# Designing a nanobody against a YbgC/FadM family acyl-CoA thioesterase

The target, a thioesterase from Pseudomonadota: MNELKKEPFVWQLRVYFEDTDAGGVVYHSRYLNFFERARTEMLRAMGVSQTELREKHNLIWVVLDMNVKFRKAARLDDELLVDADLLWVKGVRQGFRQKMTRISDGATVAEAELSAVMLHADSLKPARMPDWIKAELLQNAE

The starting nanobody, numbered sequentially rather than by an antibody scheme: QVQLQESGGGLVQAGGSLRLSCAASGSSSRFEMTGWYRQAPGKQREFVAISYRGQDFYAGSVKGRFTISRDNAKNTVYLQMNSLEPEDTAVYYCNVKVRWDSYWGQGTQVTVSA

Co-folded model of the target and the binder:
Amino acid sequence: MNELKKEPFVWQLRVYFEDTDAGGVVYHSRYLNFFERARTEMLRAMGVSQTELREKHNLIWVVLDMNVKFRKAARLDDELLVDADLLWVKGVRQGFRQKMTRISDGATVAEAELSAVMLHADSLKPARMPDWIKAELLQNAE
Amino acid sequence: QVQLQESGGGLVQAGGSLRLSCAASGSSSRFEMTGWYRQAPGKQREFVAISYRGQDFYAGSVKGRFTISRDNAKNTVYLQMNSLEPEDTAVYYCNVKVRWDSYWGQGTQVTVSA
């Protein structure tokens, strides 16, 4: 997956029946799961799984807050493109922006801005983002 | 506002090739997403190919046969269609997205004869 290091990361997913509610649209909490999966797959594309981050680097990644804007409803079988861009790093905290786009019509379905912190997995004390991860995330940003 | 001009459609025999072009003009030349969609008579419009943030995505029915590309200097999006089949017969629409807005061309007819 070395070619992905030169391009912004984008994750493609499909809305499954389990994601929809009685109104026939994706339930709002499911969008958070879609955003999380994109962030997880971004790390994997960089060669790091959440398990490896903990086991090899003694780090876990925790979301502190998230602001989500729901623009258009997604429905069963929609295919969505979800990205993640590093906005800032301040001490042990980082900010990300994510956008979710539906393939069938190009619509922006949802957007998020969030802040996160890395912790040492053993002590749960704040940790700085490793420089190599920061460098990879900056290459992902447009 | 963005205006789109499609060209390159026409009649072709099965197994042939066509290249569609979509020239963009207007107040912005920077697009977050560009793509091609198609609609056959009596059917819903369906996705064909999208370019998003440097990555290309294709409908399963055209993967390996169609290629989306872009010439940034000419602000033009292309769809190279190879190994055409009668099932590819449709009006093909160019789409671009700028921030919150999506713009569509008027379409160009592609007809593939057996």
């Amino acid at each position: 997956m070395n070619e992905l290091k030169k391009e912004p990361f984008v994750w493609q997913l499909r809305v499954y029946f389990e994601d929809t509610d009685a109104g026939g649209v994706v339930y709002h909490s499911r969008y958070l799961n879609f955003f999380e999966r994109a962030r997880t797959e971004m790390l994997r594309a960089m060669g790091v799984s959440q398990t490896e981050l903990r086991e090899k680097h003694n780090l876990i990644w925790v979301v502190l807050d998230m602001n989500v804007k729901f623009r258009k409803a997604a429905r069963l079988d929609d295919e969505l493109l979800v990205d993640a861009d590093l906005l800032w790093v301040k001490g042990v905290r980082q900010g990300f922006r994510q956008k979710m786009t539906r393939i069938s019509d190009g619509a922006t379905v949802a957007e998020a801005e969030l802040s996160a912190v890395m912790l040492h997995a053993d002590s749960l004390k704040p940790a700085r983002m490793p420089d190599w991860i920061k460098a990879e995330l900056l290459q992902n940003a447009e | 506002q963005v205006q789109l001009q499609e060209s390159g459609g026409g009649l072709v025999q099965a197994g042939g090739s066509l290249r569609l072009s979509c020239a963009a003009s207007g107040s912005s030349s920077r697009f977050e997403m560009t793509g091609w969609y198609r609609q056959a008579p009596g059917k819903q419009r369906e996705f064909v190919a999208i370019s998003y943030r440097g990555q290309d995505f294709y409908a399963g029915s055209v993967k390996g046969r169609f290629t989306i590309s872009r010439d940034n200097a000419k602000n033009t999006v292309y769809l190279q269609m190879n190994s055409l089949e009668p099932e590819d017969t449709a009006v093909y629409y160019c789409n671009v997205k700028v921030r919150w807005d999506s713009y569509w061309g008027q379409g160009t007819q592609v007809t593939v004869s057996a």

All structures and outcomes here come from computation, not from an assay.

## Q55K

The starting nanobody is the first reference. Its Q55, in CDR2, rests on target V10 and hydrogen-bonds to the backbone of P8. With lysine there, predicted binding is essentially unchanged. K55 keeps only the V10 contact, so the hydrogen bond seems dispensable. The reference stays.

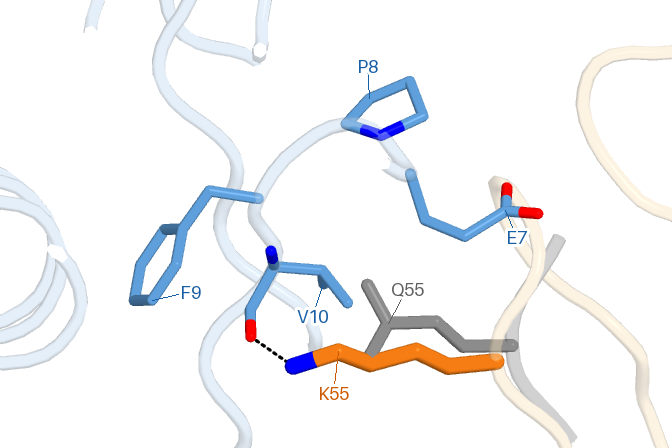
Q55K near target P8 and V10, with the old side chain gray, the new one orange and target residues blue. The close-ups each come from a single predicted structure, whose polar contacts are dashed; the discussion ignores those that don't recur across predictions.

## F57V, K97W and W100Q

Binder F57 in CDR2 covers target V10, Q12 and L81. In CDR3, K97 hydrogen-bonds to target T108 and the G106 backbone, while W100 lies against T108 and E111. Swapping all three is predicted to impair binding. No reliable pose emerges, and the swaps cannot be judged separately.

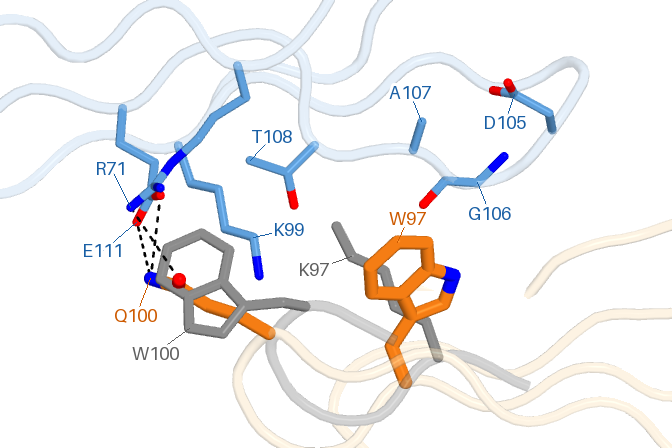
K97W and W100Q near target G106, T108 and E111.

## K97Y

Here tyrosine alone replaces the binder lysine that bonds to target G106 and T108. The variant ranks lower and has no dependable pose. A rigid ring may fit poorly beside this target loop.

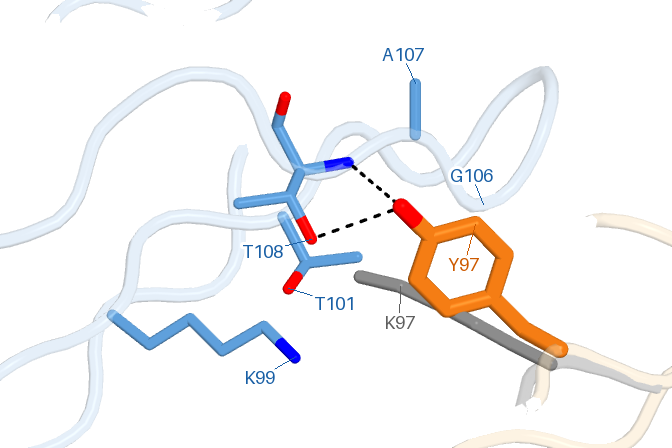
K97Y beside target G106 and T108.

## Y52L, G54D and F57L

In CDR2, Y52 packs against target V10 and L81 and hydrogen-bonds to D83, G54 grazes E7, and F57 covers V10, Q12 and L81. This variant is a poorer predicted binder, and it docks differently. L52 retains only L81, D54 has no lasting contact, and L57 merely brushes Q12 and I103. The leucines probably cover the strands less well than the rings.

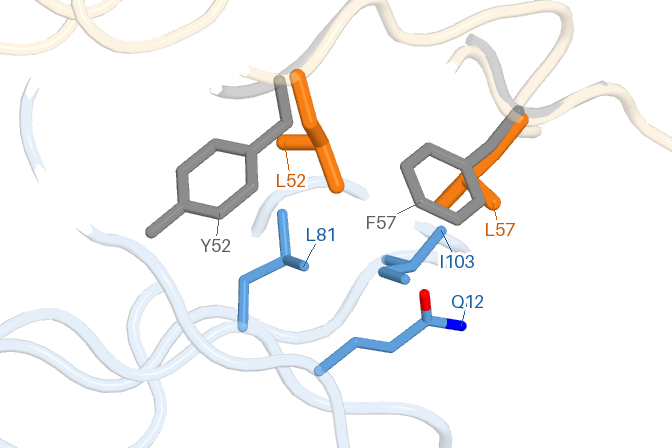
Y52L and F57L near target Q12, L81 and I103, with the reference laid onto the variant's pose.

## Y52L, R53E and F57W

Both CDR2 rings over target V10 and L81 are swapped along with R53, which forms salt bridges with target D83, D85 and E142. The combination is expected to reduce affinity sharply. With no trustworthy pose, repulsion between E53 and those acids is only one possible cause.

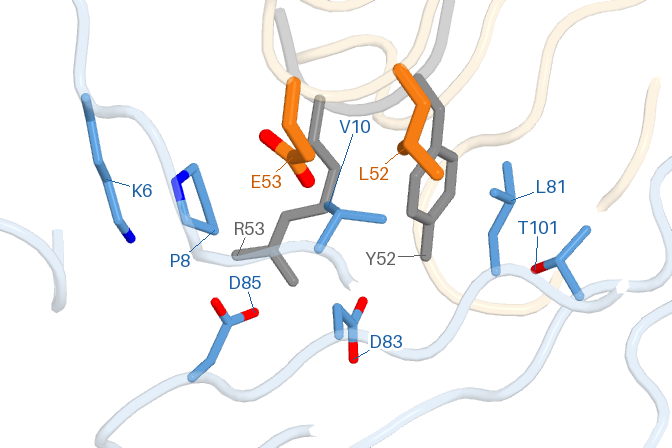
R53E and Y52L near target V10, L81, D83 and D85.

## G54D, Q55T and K97A

These swaps replace the binder residues touching target E7 (G54), P8 and V10 (Q55), and G106 and T108 (K97). The rank hardly moves, and the reference stays. D54 and T55 make no steady contact, and A97 just reaches target K99. Binder Y52 gains packing on D83 and binder R99 a backbone hydrogen bond to target K99, perhaps compensating. Position 97 apparently tolerates a small residue better than a ring.

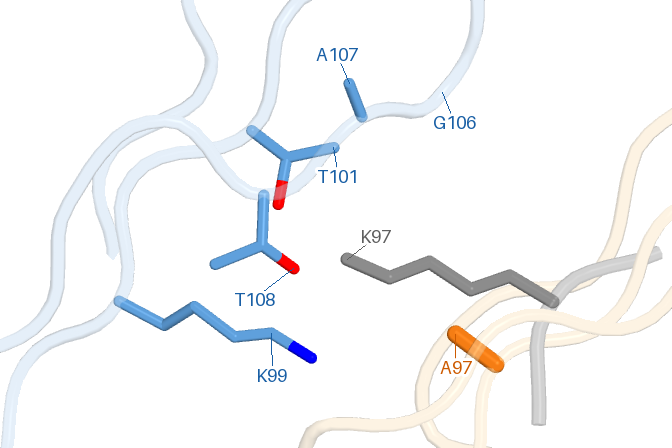
K97A near target K99, G106 and T108.

## R30F and Y52R

Binder R30, in CDR1, has no steady target contact, whereas Y52 engages V10, L81 and D83. The variant ranks far lower and cannot be docked with confidence. Y52R is the likelier culprit, since it puts a charge on a hydrophobic patch, but it is not tested alone.

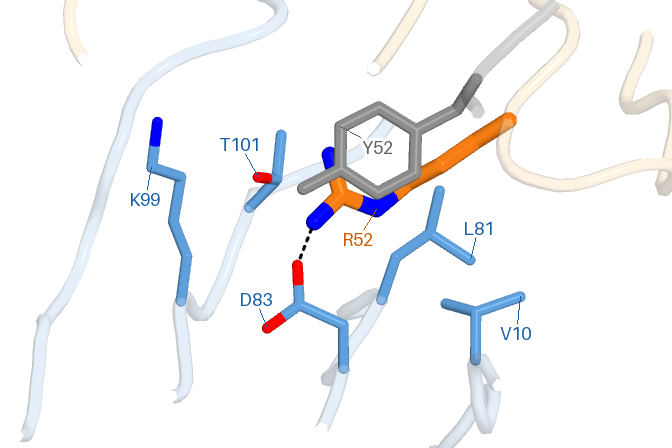
Y52R near target V10, L81 and D83.

## R53Y and K97N

Binder R53 touches target P8 and V10 and pairs with three acidic residues, while K97 bonds to G106 and T108. The two swaps are predicted to improve binding greatly, and the variant becomes the reference. Y53 lies against target E7, P8 and V10, and N97 keeps the G106 backbone bond. Binder M33, I50 and Y52 add packing on T101, L81 and D83, respectively. A closer overall fit may outweigh the lost salt bridges, though neither swap can be credited alone.

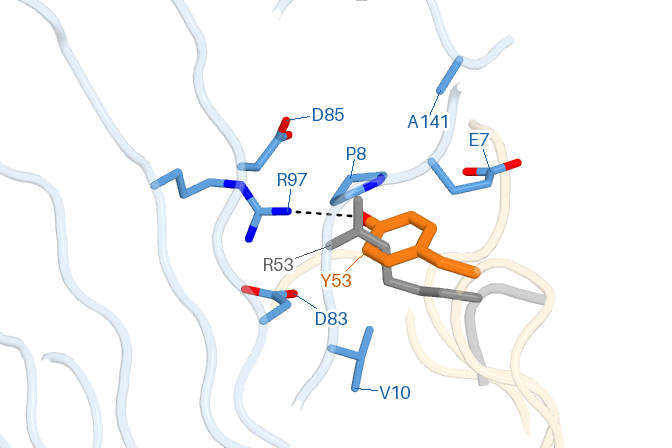
R53Y near target E7, P8, V10 and D83.

## Q55V and F57R

Binder Q55 now rests on target V10, and F57 on Q12 and L81. Swapping both leaves expected affinity about level, so neither is kept. V55 still touches V10, and R57 gives up L81 but hydrogen-bonds to Q12. That bond may stand in for the ring's packing.

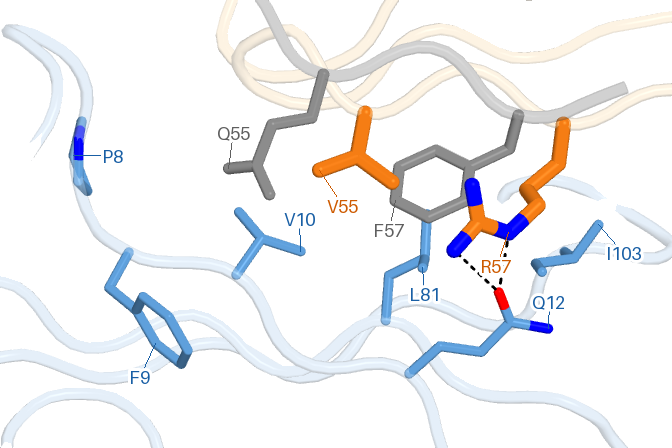
F57R and Q55V near target V10, Q12 and L81.

## R30S and Y53L

In this reference, binder R30 forms a salt bridge with target E7, and Y53 spans E7, P8 and V10. The variant is a much poorer predicted binder. S30 loses contact and L53 reaches only P8. Both release E7, which may explain the drop.

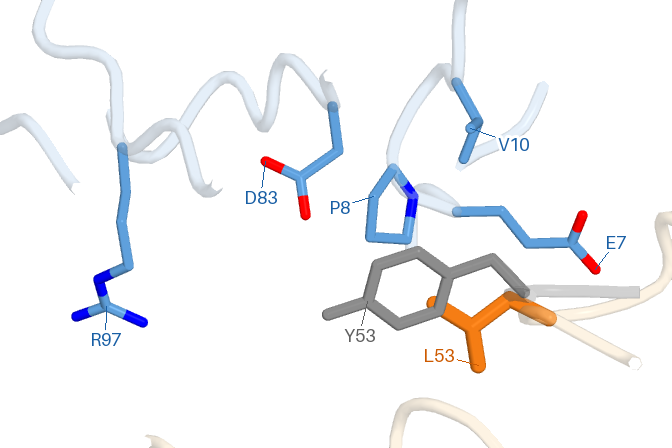
Y53L near target E7, P8 and V10.

## R30G and Y52N

The binder's R30 bridge to target E7 is removed together with Y52, which contacts V10, L81 and D83. Predicted binding falls steeply, and no convincing pose remains. Asparagine can hydrogen-bond, but probably cannot replace the ring's hydrophobic surface.

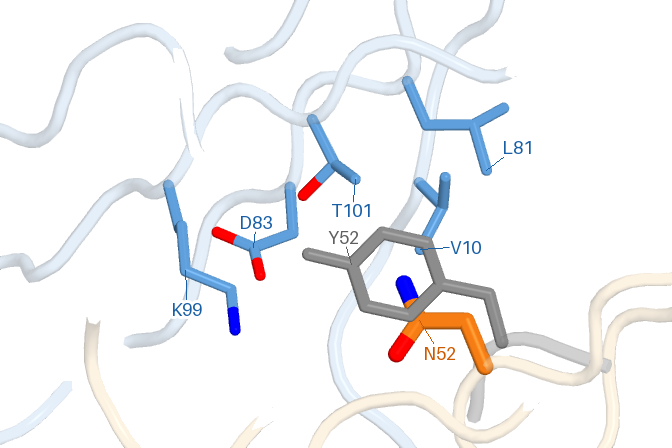
Y52N near target V10, L81 and D83.

## R99D

Binder R99, in CDR3, hydrogen-bonds through its backbone to target K99. Aspartate ranks about the same and is not carried forward. D99 has no steady contact, while binder N97 gains bonds to target K99 and T108. Charge seems to matter little here.

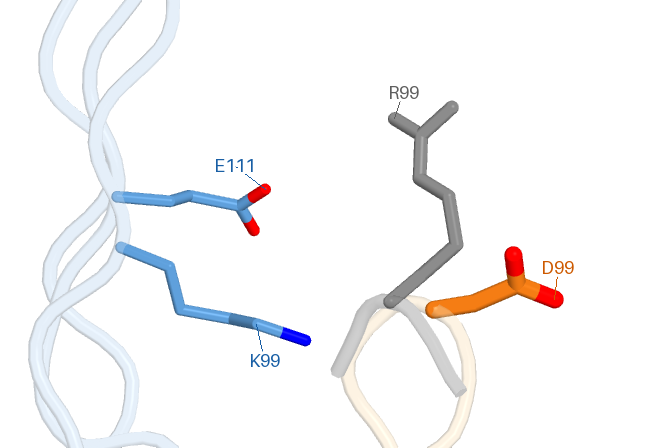
Binder R99D near target K99 and E111.

## S102N

Binder S102, in CDR3, only skims target G106. The swap is expected to enhance affinity, and this variant becomes the reference. N102 packs against G106 and hydrogen-bonds to the backbones of D105 and G106. Binder N97 also gains bonds to target K99 and T108, and the W100 backbone gains one to T108. The longer amide probably reaches loop backbone that serine cannot.

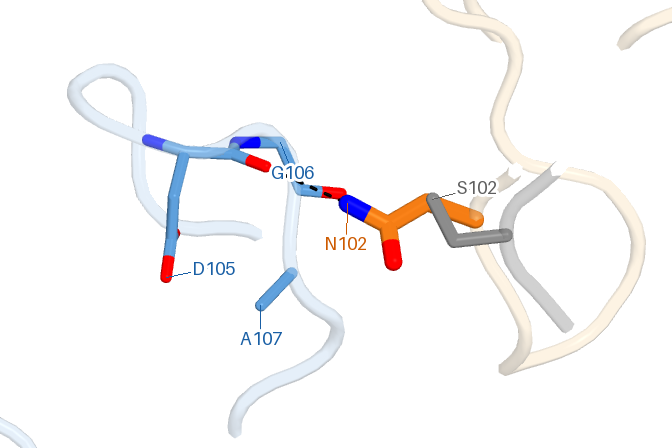
S102N beside target D105, G106 and A107.

## R30N, M33H and W100R

In CDR1, R30 pairs with target E7 and M33 touches T101 and G106. Binder W100 lies against target R71 and E111. The three swaps together rank lower. N30 loses E7, while H33 keeps T101 and bonds to the G106 backbone. R100 pairs with E111 but sits near the like-charged R71. That repulsion may contribute, as may lost contacts elsewhere, including those of binder E32 and Y53 with target R97.

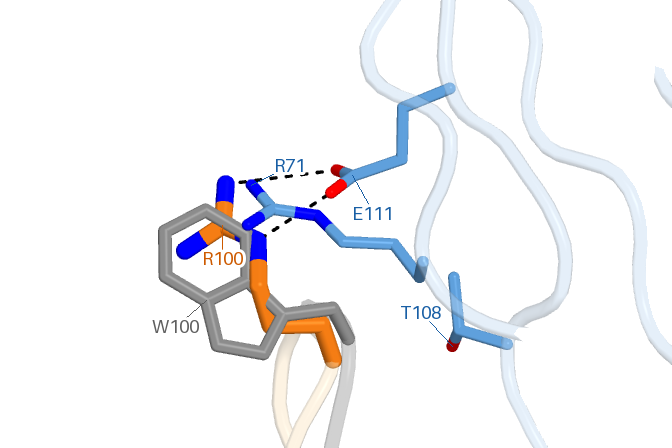
W100R near target R71, T108 and E111.

## Y52F and Y53V

Binder Y52 hydrogen-bonds to target D83. Y53 now contacts E7, P8, V10 and D83 and bonds to target R97. The paired swaps are predicted to impair binding. F52 touches more residues but lacks the hydroxyl for D83, and V53 retains only D83. Wider packing at 52 apparently does not repay these losses.

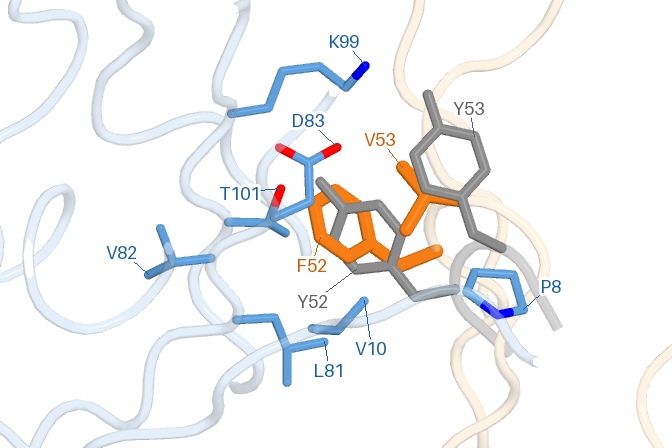
Y52F and Y53V near target P8, V10, L81 and D83.

## G54S, R99G and W100S

Binder G54 has no steady contact, R99 bonds through its backbone to target K99, and W100 lies against R71 and E111. This variant is a better predicted binder and becomes the reference. S54 touches target E7 and bonds to it through its backbone, G99 preserves the K99 bond, and S100 hydrogen-bonds to both R71 and E111. Binder Q55 gains a bond to the V10 backbone. A small hydroxyl may suit the oppositely charged pair, although the gain belongs to the three swaps jointly.

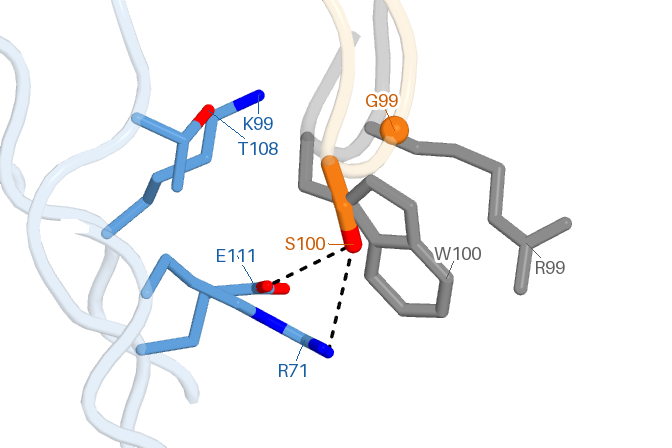
W100S and R99G near target R71, K99, T108 and E111.

## R30T, Y52F and N97Y

Binder R30 pairs with target E7, Y52 bonds to D83, and N97 bonds to K99, T108 and the G106 backbone. Replacing them ranks far lower, with no credible pose, so the reference stays. Each swap threatens polar contacts, and tyrosine at 97 has already lowered the rank by itself.

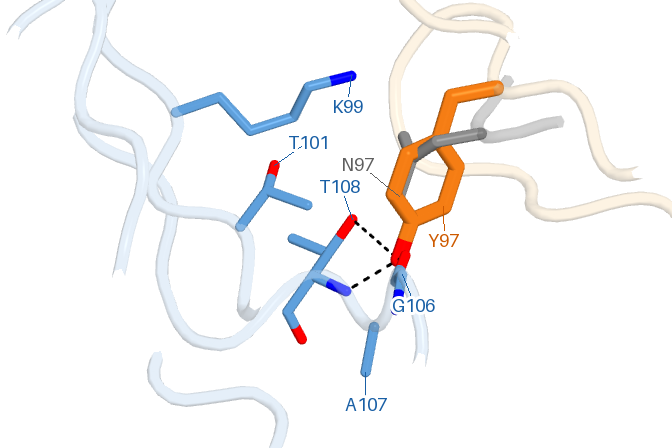
N97Y near target K99, G106 and T108.

## The best design

The best design carries R53Y, G54S, K97N, R99G, W100S and S102N. It ranks far higher than the start, and its interface is predicted with confidence.

Its sequence: QVQLQESGGGLVQAGGSLRLSCAASGSSSRFEMTGWYRQAPGKQREFVAISYYSQDFYAGSVKGRFTISRDNAKNTVYLQMNSLEPEDTAVYYCNVNVGSDNYWGQGTQVTVSA

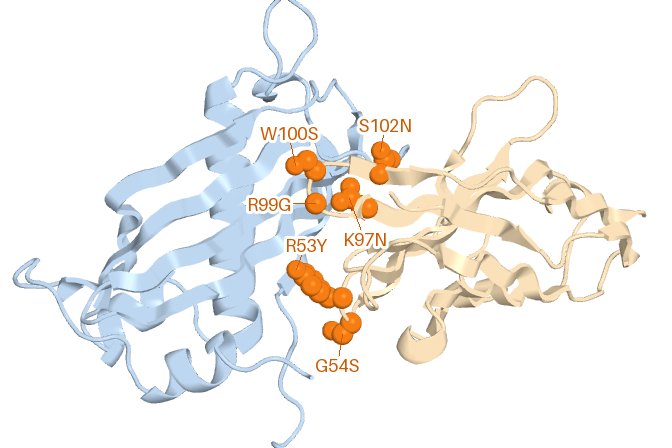
The final complex, with the target pale blue, the binder pale orange and side chains that differ from the start as orange spheres.

## What the target wants

On the strand surface at target V10, L81 and D83, and the neighboring E7 and P8, the predictions favor tyrosines at binder 52 and 53. Binder R30 pairs with target E7, and E32 with R97 and K99. Every variant replacing R30, Y52 or Y53 ranks lower, though always with other swaps present. Position 55 is permissive, and 57 accommodates phenylalanine or, alongside V55, arginine.

Along the target loop from I103 to T108, framework Y37 and F47 supply packing, and the predictions favor asparagines at binder 97 and 102 for hydrogen bonds to the backbone. Only S102N shows its benefit in isolation. Serines at 54 and 100 with glycine at 99 are favored as a set, and binder 99 needs no particular charge.

The predictions most clearly disfavor an aromatic ring at binder 97. More tentatively, they argue against shrinking either CDR2 tyrosine, removing the Y52 hydroxyl, or placing a positive charge beside target R71.